The starting design is a 125-residue nanobody set against a mostly helical face of a DUF3717 domain-containing protein from Rhizobiaceae. All complexes here are computer models, and every binding outcome is predicted from them rather than measured.

Target: MSFLSDMALEQTEIDIVYRALDLWCREIGAPIDSTDGRDVATVLLALYKTGHTNETALLAAMRRINPEGPIPASR

Starting nanobody: EVQLVESGGGLVQPGGSLRLSCAASGVTSSSYAMGWFRQAPGKGREFVATHIRTRKVDRTNYADSVKGRFTISRDNAGNSVYLQMNSLRAEDTAVYYCLFASVRVGPGLIVYEYWGQGTQVTVSS

Modelled complex:
């Protein structure tokens, strides 16, 4: 089925999501290779699929979905 | 390893309603996205709705063209998502595909995507 074979992300698309992930994780001080990084990547991937197909659009959409200031102090 | 089973498509008059279902099996990740995309003949794939589940995030997103008319929801106990489609219009006619996506982060990003076979929705007088 040609439609299904065309649905996989190309490496250039994966690179866009990864750059957004890297920038976001640096901004919030989270390790990219952590569970927090995986969760952020999951959200960014979904946003990419939603139509946010460049780094700037991904980060803007991420801020709207999860508009966190500093993470609240917790134990 | 993830398998998706879609159902619920059909023929409906304008203004009518349909409910699509997508059951996921073989899910091993606690963080993933599921959603619905659609494709009319001769056109590209169009985003419809997503549901994102992570440890800290449980959110839905909709295309502007369907906001207020379509609702994505999930099964409390399973890995199924549903798309309630109300106030259907001729332009909603398409094959609707379920997506399951998850990721692994390492030296780079590994994306796992699974798509259903599609279910036809036809809105016609």
């Amino acid at each position: 089925m040609s439609f299904l074979s065309d649905m996989a992300l190309e490496q250039t698309e994966i690179d866009i999501v990864y750059r957004a992930l890297d920038l976001w994780c640096r901004e919030i001080g989270a390790p990219i290779d952590s569970t927090d990084g995986r969760d952020v990547a999951t959200v960014l991937l979904a946003l990419y699929k939603t139509g946010h197909t460049n780094e700037t659009a991904l980060l803007a959409a991420m801020r709207r979905i999860n508009p966190e200031g500093p993470i609240p102090a917790s134990r | 390893e993830v398998q998706l089973v879609e159902s619920g498509g059909g023929l409906v008059q304008p203004g009518g309603s349909l409910r699509l279902s997508c059951a996921a099996s073989g899910v091993t990740s606690s963080s993933y996205a599921m959603g619905w995309f659609r494709q009319a003949p001769g056109k590209g794939r169009e985003f419809v709705a997503t549901h994102i589940r992570t440890r800290k995030v449980d959110r839905t997103n909709y295309a502007d063209s369907v906001k207020g008319r379509f609702t994505i929801s999930r099964d409390n106990a399973g890995n199924s998502v549903y798309l309630q489609m109300n106030s259907l219009r001729a332009e909603d006619t398409a094959v609707y595909y379920c997506l399951f996506a998850s990721v692994r982060v390492g030296p780079g990003l590994i994306v796992y995507e699974y798509w259903g076979q599609g279910t036809q929705v036809t809105v016609s007088s």

Numbering runs sequentially along each chain, with no antibody scheme. In CDR2, R55 and K56 meet the target's acidic patch at D36 and D39. CDR3 lays valines and a leucine across hydrophobic target residues including I14, V17 and L45, while its E113 pairs with target K49. Framework residues reach target F3, M7, K49 and T50.

## Design 1: position 30

Binding-wise, changing S to Y at position 30 is predicted to leave things about the same. This CDR1 serine only grazes target R38, and tyrosine finds no lasting partner. The starting design remains the incumbent, the one to beat.

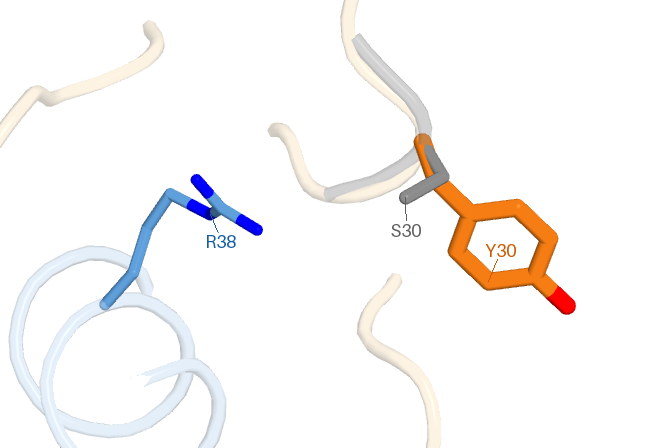
S to Y at position 30 beside target R38, with the old side chain gray, the new one orange and target residues blue. Dashes in these pictures mark polar contacts in a single prediction; the discussion ignores those that don't recur across predictions.

## Design 2: positions 99 and 103

Model output for L to P at position 99 with V to L at position 103: greatly impaired binding. In the incumbent's CDR3, L99 rests against target K49, and V103 against target A41, T42 and L45. The variant cannot be placed reliably, so its contacts are unknown. Proline may distort the base of the loop, but neither change is isolated.

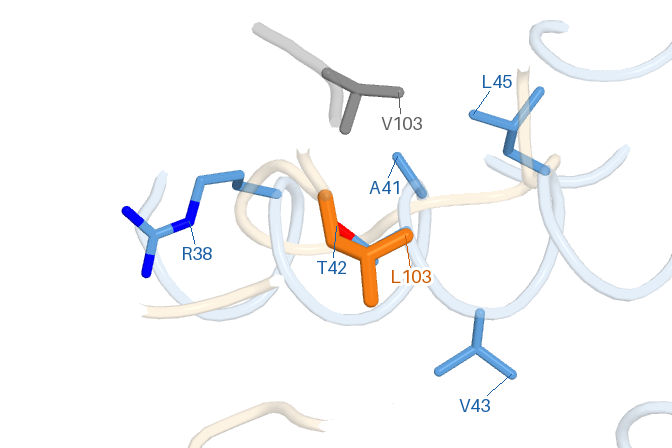
V to L at position 103, overlaid on the earlier pose, near target A41, T42 and L45.

## Design 3: positions 31 and 109

With S to D at position 31 and L to T at position 109, predicted binding trails the incumbent's by a long way. Binder S31 hydrogen-bonds to target R38 and D39, and binder L109 covers target I14, V17 and Y18. No dependable arrangement emerges for the variant. Plausibly threonine is too small and polar for that patch, or aspartate is repelled by target D39.

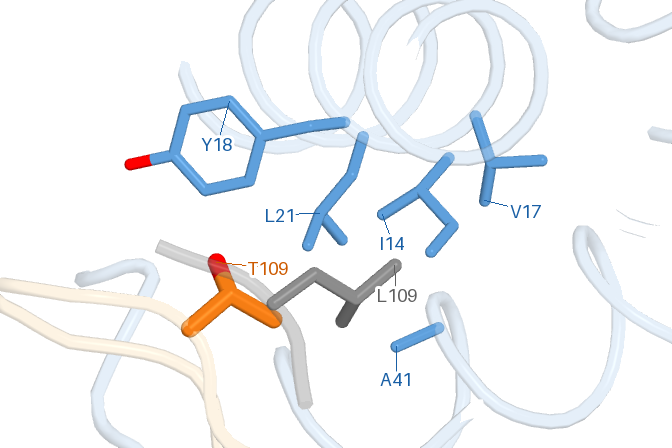
L to T at position 109 with target I14, V17 and Y18.

## Design 4: positions 103 and 113

Consider V to K at position 103 with E to P at position 113, which is expected to worsen binding sharply. Lysine brings a charge to where valine meets target A41 and L45, and proline removes the acid that pairs with target K49. Either could be costly, though the variant's placement is too uncertain to tell.

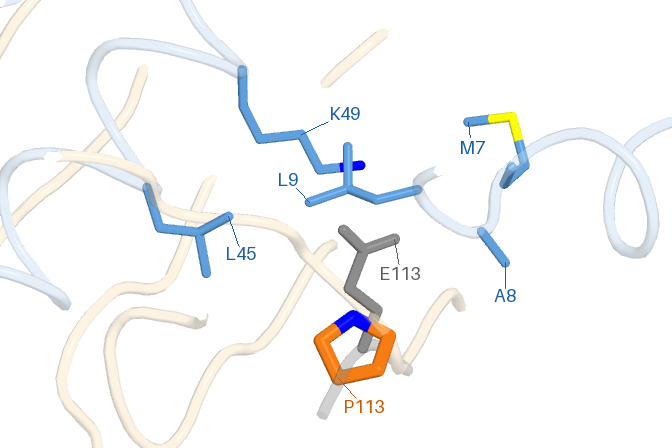
E to P at position 113, overlaid on the earlier pose, near target A8, L9 and K49.

## Design 5: position 30

Here is the call for S to A at position 30: computed binding is about flat. Alanine gives up serine's faint touch on target R38, suggesting the hydroxyl contributes little. The incumbent stays.

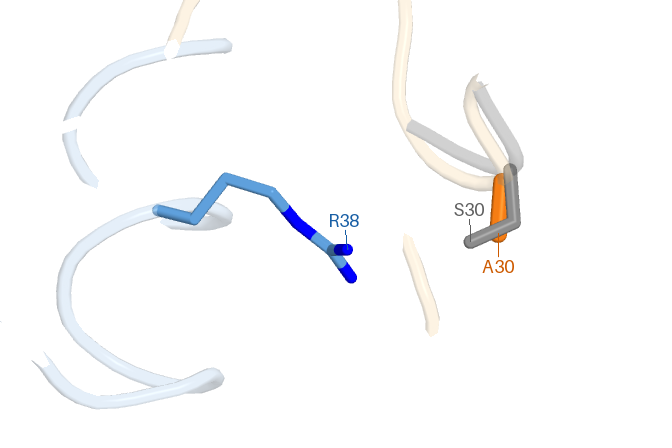
S to A at position 30 beside target R38.

## Design 6: position 30

Following S to H at position 30, the modelled complex shows essentially unchanged binding. Histidine also makes no stable target contact. As with tyrosine, neighbouring S31 loses its hydrogen bond to target R38, so that bond looks dispensable.

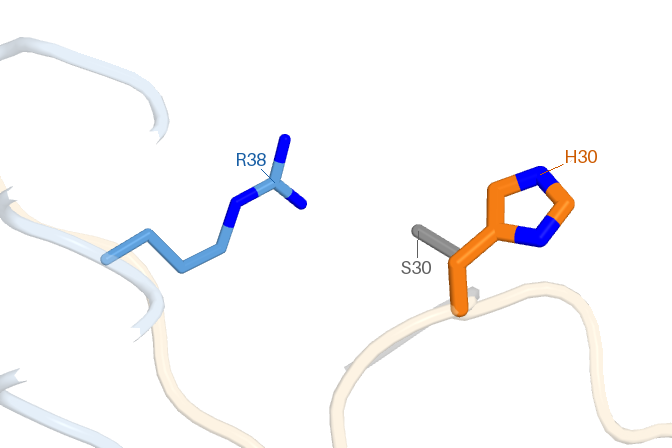
S to H at position 30 beside target R38.

## Design 7: positions 32 and 103

Binding-wise, the design with Y to T at position 32 and V to L at position 103 is predicted to be impaired. Position 32 only skims target T42 with either residue. Leucine keeps valine's contacts with target A41 and L45 but loses T42. It may fit poorly against the helix, although losing the tyrosine could also matter.

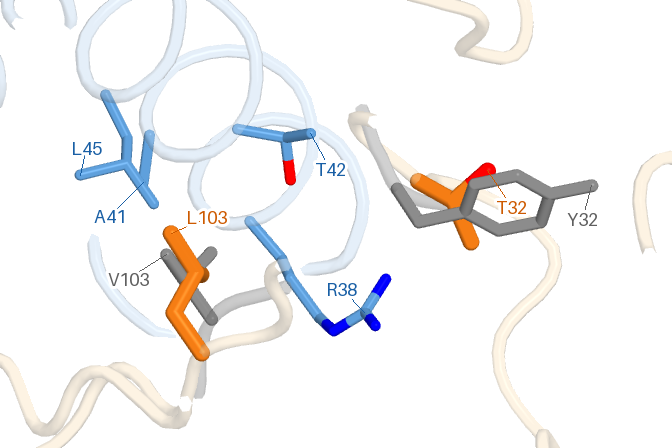
V to L at position 103 and Y to T at position 32, with target A41, T42 and L45.

## Design 8: position 103

Model output for V to G at position 103: greatly improved binding. Valine's side-chain contacts with target A41, T42 and L45 give way to a hydrogen bond from the glycine backbone to T42. Binder R104 now meets target R38, binder V57 meets target I65, and binder T50 meets target T50. Binder S31 lets go of target R38, and binder V105 of target L21.

The likely explanation is that removing the side chain lets the loop settle closer to the helix, which also fits the poor showing of designs carrying leucine or lysine here. This becomes the incumbent.

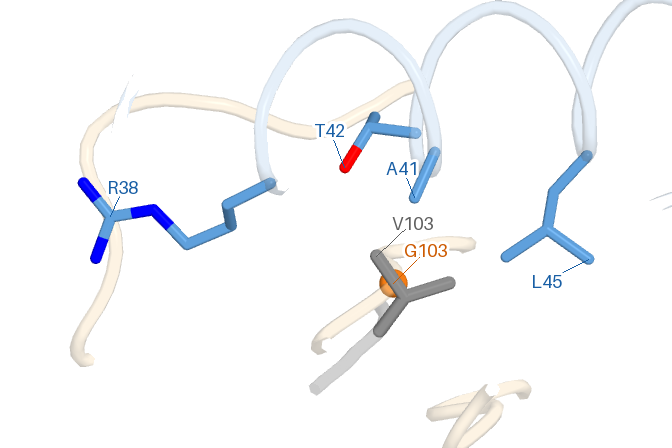
V to G at position 103 with target R38, A41, T42 and L45.

## Design 9: positions 55 and 57

With R to K at position 55 and V to H at position 57, predicted binding falls far behind the incumbent's. Arginine's broad charged group bridges target D36 and D39, whereas lysine pairs only with D36. Histidine abandons valine's seat on target V43, I65 and P67 and merely brushes I71. Binder G103 also loses its hydrogen bond, hinting that the disturbance spreads beyond CDR2.

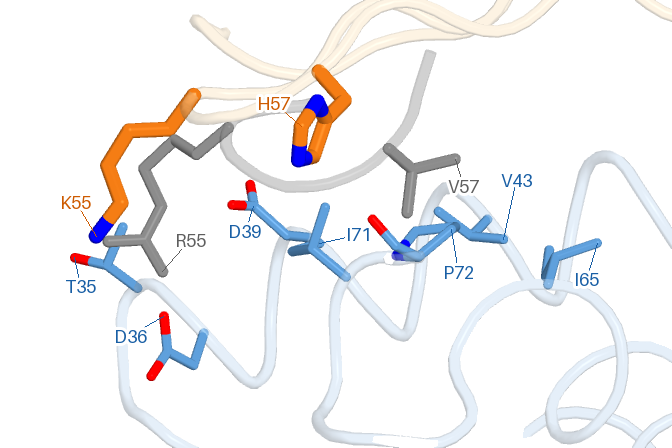
R to K at position 55 and V to H at position 57, with target D36, D39, V43 and I65.

## Design 10: position 50

Consider T to I at position 50, which improves binding in the model. Isoleucine keeps the contact with target T50 and adds target A46. Trading a hydroxyl for a little more hydrocarbon probably suits the alanine's methyl group. The new incumbent carries I50 and G103.

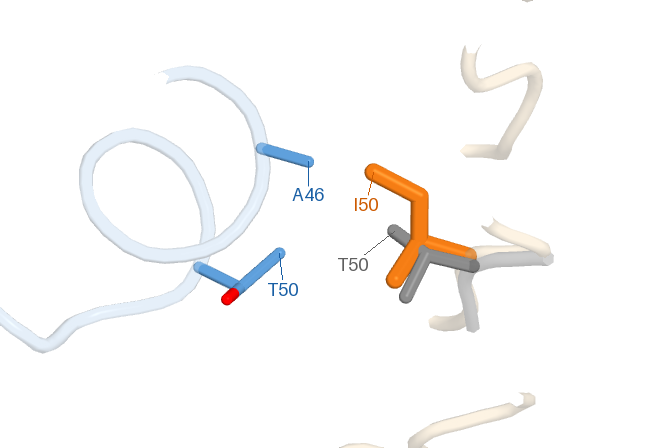
T to I at binder position 50 with target A46 and T50.

## Design 11: positions 52 and 56

Here is the call for I to W at position 52 with K to W at position 56: predicted binding is far down. Binder W52 retains target V43 and A46, adds L47 and I65, and hydrogen-bonds to the V43 backbone. Binder W56 lies against target D39 and M62, but lysine's salt bridges to target D36 and E68 are gone. The added surface apparently cannot offset the lost charge pairing or the strain of fitting two large rings.

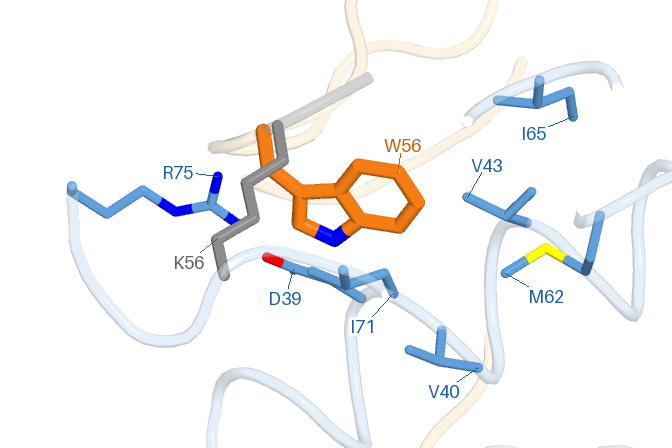
K to W at position 56 with target D39, V43, M62 and I65.

## Design 12: positions 31 and 50

Following S to F at position 31 and I to F at position 50, the complex shows weaker computed binding. Binder F31 cannot make serine's hydrogen bond to target D39 and hardly reaches it. Binder F50 touches target A46 and T50 just as isoleucine does, so its bulk buys no new partner. Either change could be responsible.

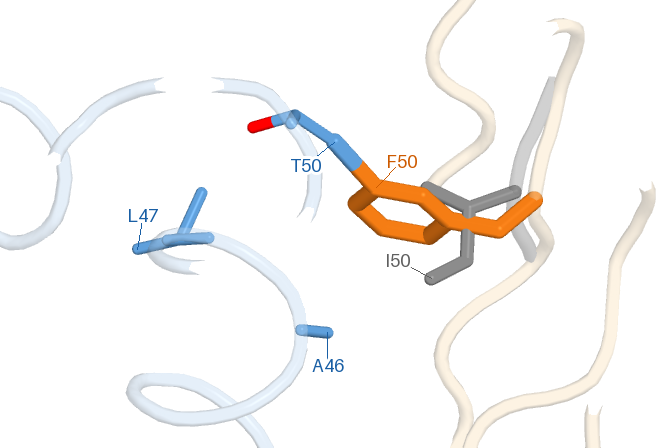
I to F at binder position 50 with target A46, L47 and T50.

## Design 13: positions 31 and 101

Binding-wise, the design with S to Y at position 31 and A to I at position 101 is predicted to be improved. Alanine scarcely reaches target T42, while isoleucine leans on target L45 and K49. Binder E113 gains contact with target A8 and a hydrogen bond to the L9 backbone, and binder V105 picks up target D33. Tyrosine gives up the hydrogen bond to target D39, so isoleucine seems the likelier contributor, but no design separates them. Both enter the incumbent.

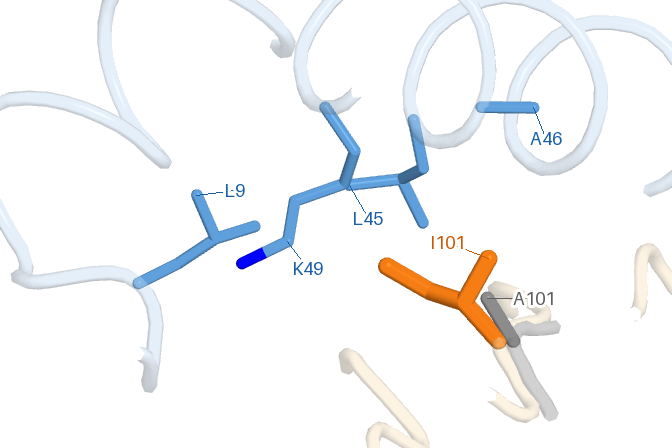
A to I at position 101 with target L9, L45, A46 and K49.

## Design 14: position 111

With V to L at position 111, modelled binding trails the incumbent's. Leucine keeps target L45 but trades I14 for L9 and V17. Binder L109 also loses target I14, binder R104 loses target R38, and binder K56 loses its bridge to target D36. The longer side chain may nudge the nanobody out of its seat.

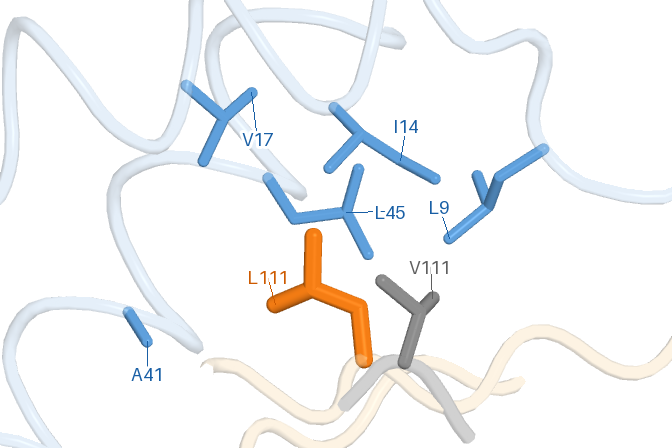
V to L at position 111 with target L9, I14, V17 and L45.

## Design 15: position 105

Consider V to F at position 105, which is expected to leave binding roughly where it is. The ring retains target I32 and D33 and adds Y18, while binder S102 gains target T42. The contacts do not explain why this brings no benefit. The incumbent keeps valine.

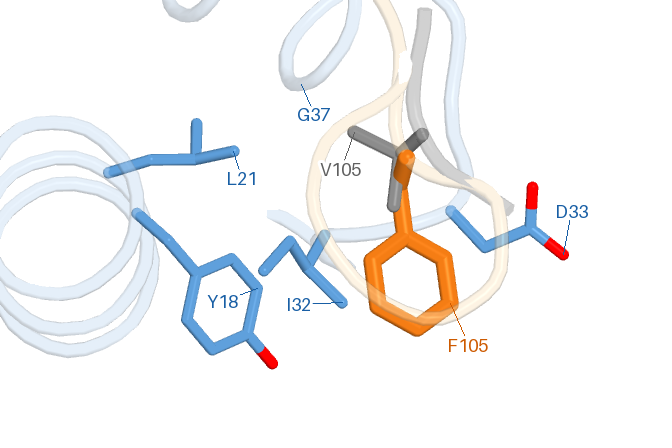
V to F at position 105 with target Y18, I32 and D33.

## Design 16: positions 32 and 55

Here is the call for Y to W at position 32 with R to Y at position 55: predicted binding is down. Position 32 stays at the margin of target T42. Tyrosine at 55 forfeits arginine's hold on target T35 and its salt bridges to D36 and D39. New hydrogen bonds from binder positions 54 to 56 to target D39 seem not to make up the difference.

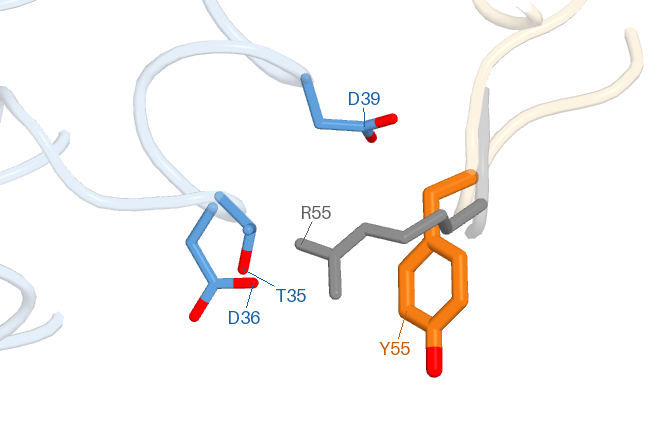
R to Y at position 55 with target T35, D36 and D39.

## What the target wants

Design 13 is the overall best, with predicted binding far better than the start's. It carries S to Y at position 31, T to I at position 50, A to I at position 101 and V to G at position 103.

Final nanobody: EVQLVESGGGLVQPGGSLRLSCAASGVTSSYYAMGWFRQAPGKGREFVAIHIRTRKVDRTNYADSVKGRFTISRDNAGNSVYLQMNSLRAEDTAVYYCLFISGRVGPGLIVYEYWGQGTQVTVSS

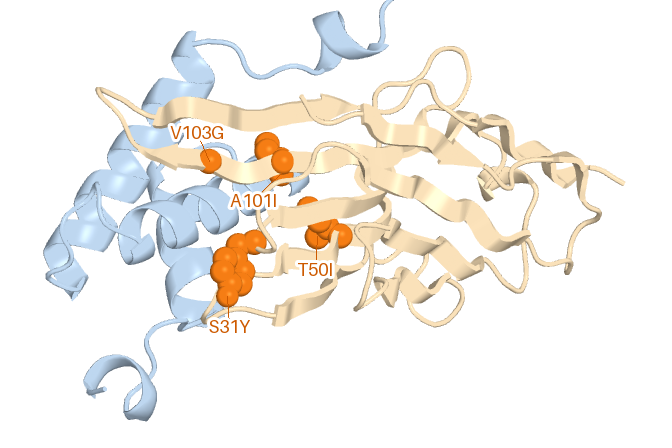
The final complex, with the target pale blue, the binder pale orange and side chains that differ from the start as orange spheres.

The predictions favor a binder that lies close along the target helix from R38 to T50. That means glycine at binder position 103, offering its backbone to target T42, and isoleucine at binder positions 50 and, probably, 101. They also favor keeping the aliphatic side chains of binder I52, V57, L109 and V111, along with matched charges: binder R55 and K56 for target D36, D39 and E68, and binder E113 for target K49. Binder position 30 is permissive, and 105 accepts valine or phenylalanine.

The models argue against leucine at binder position 111. On the weaker evidence of paired changes, they also discourage aromatic rings at 50, 52, 55 and 56, proline at 99 or 113, polar residues at 57 or 109, and larger side chains at 103. On this surface they favor close fit and complementary charge over added bulk.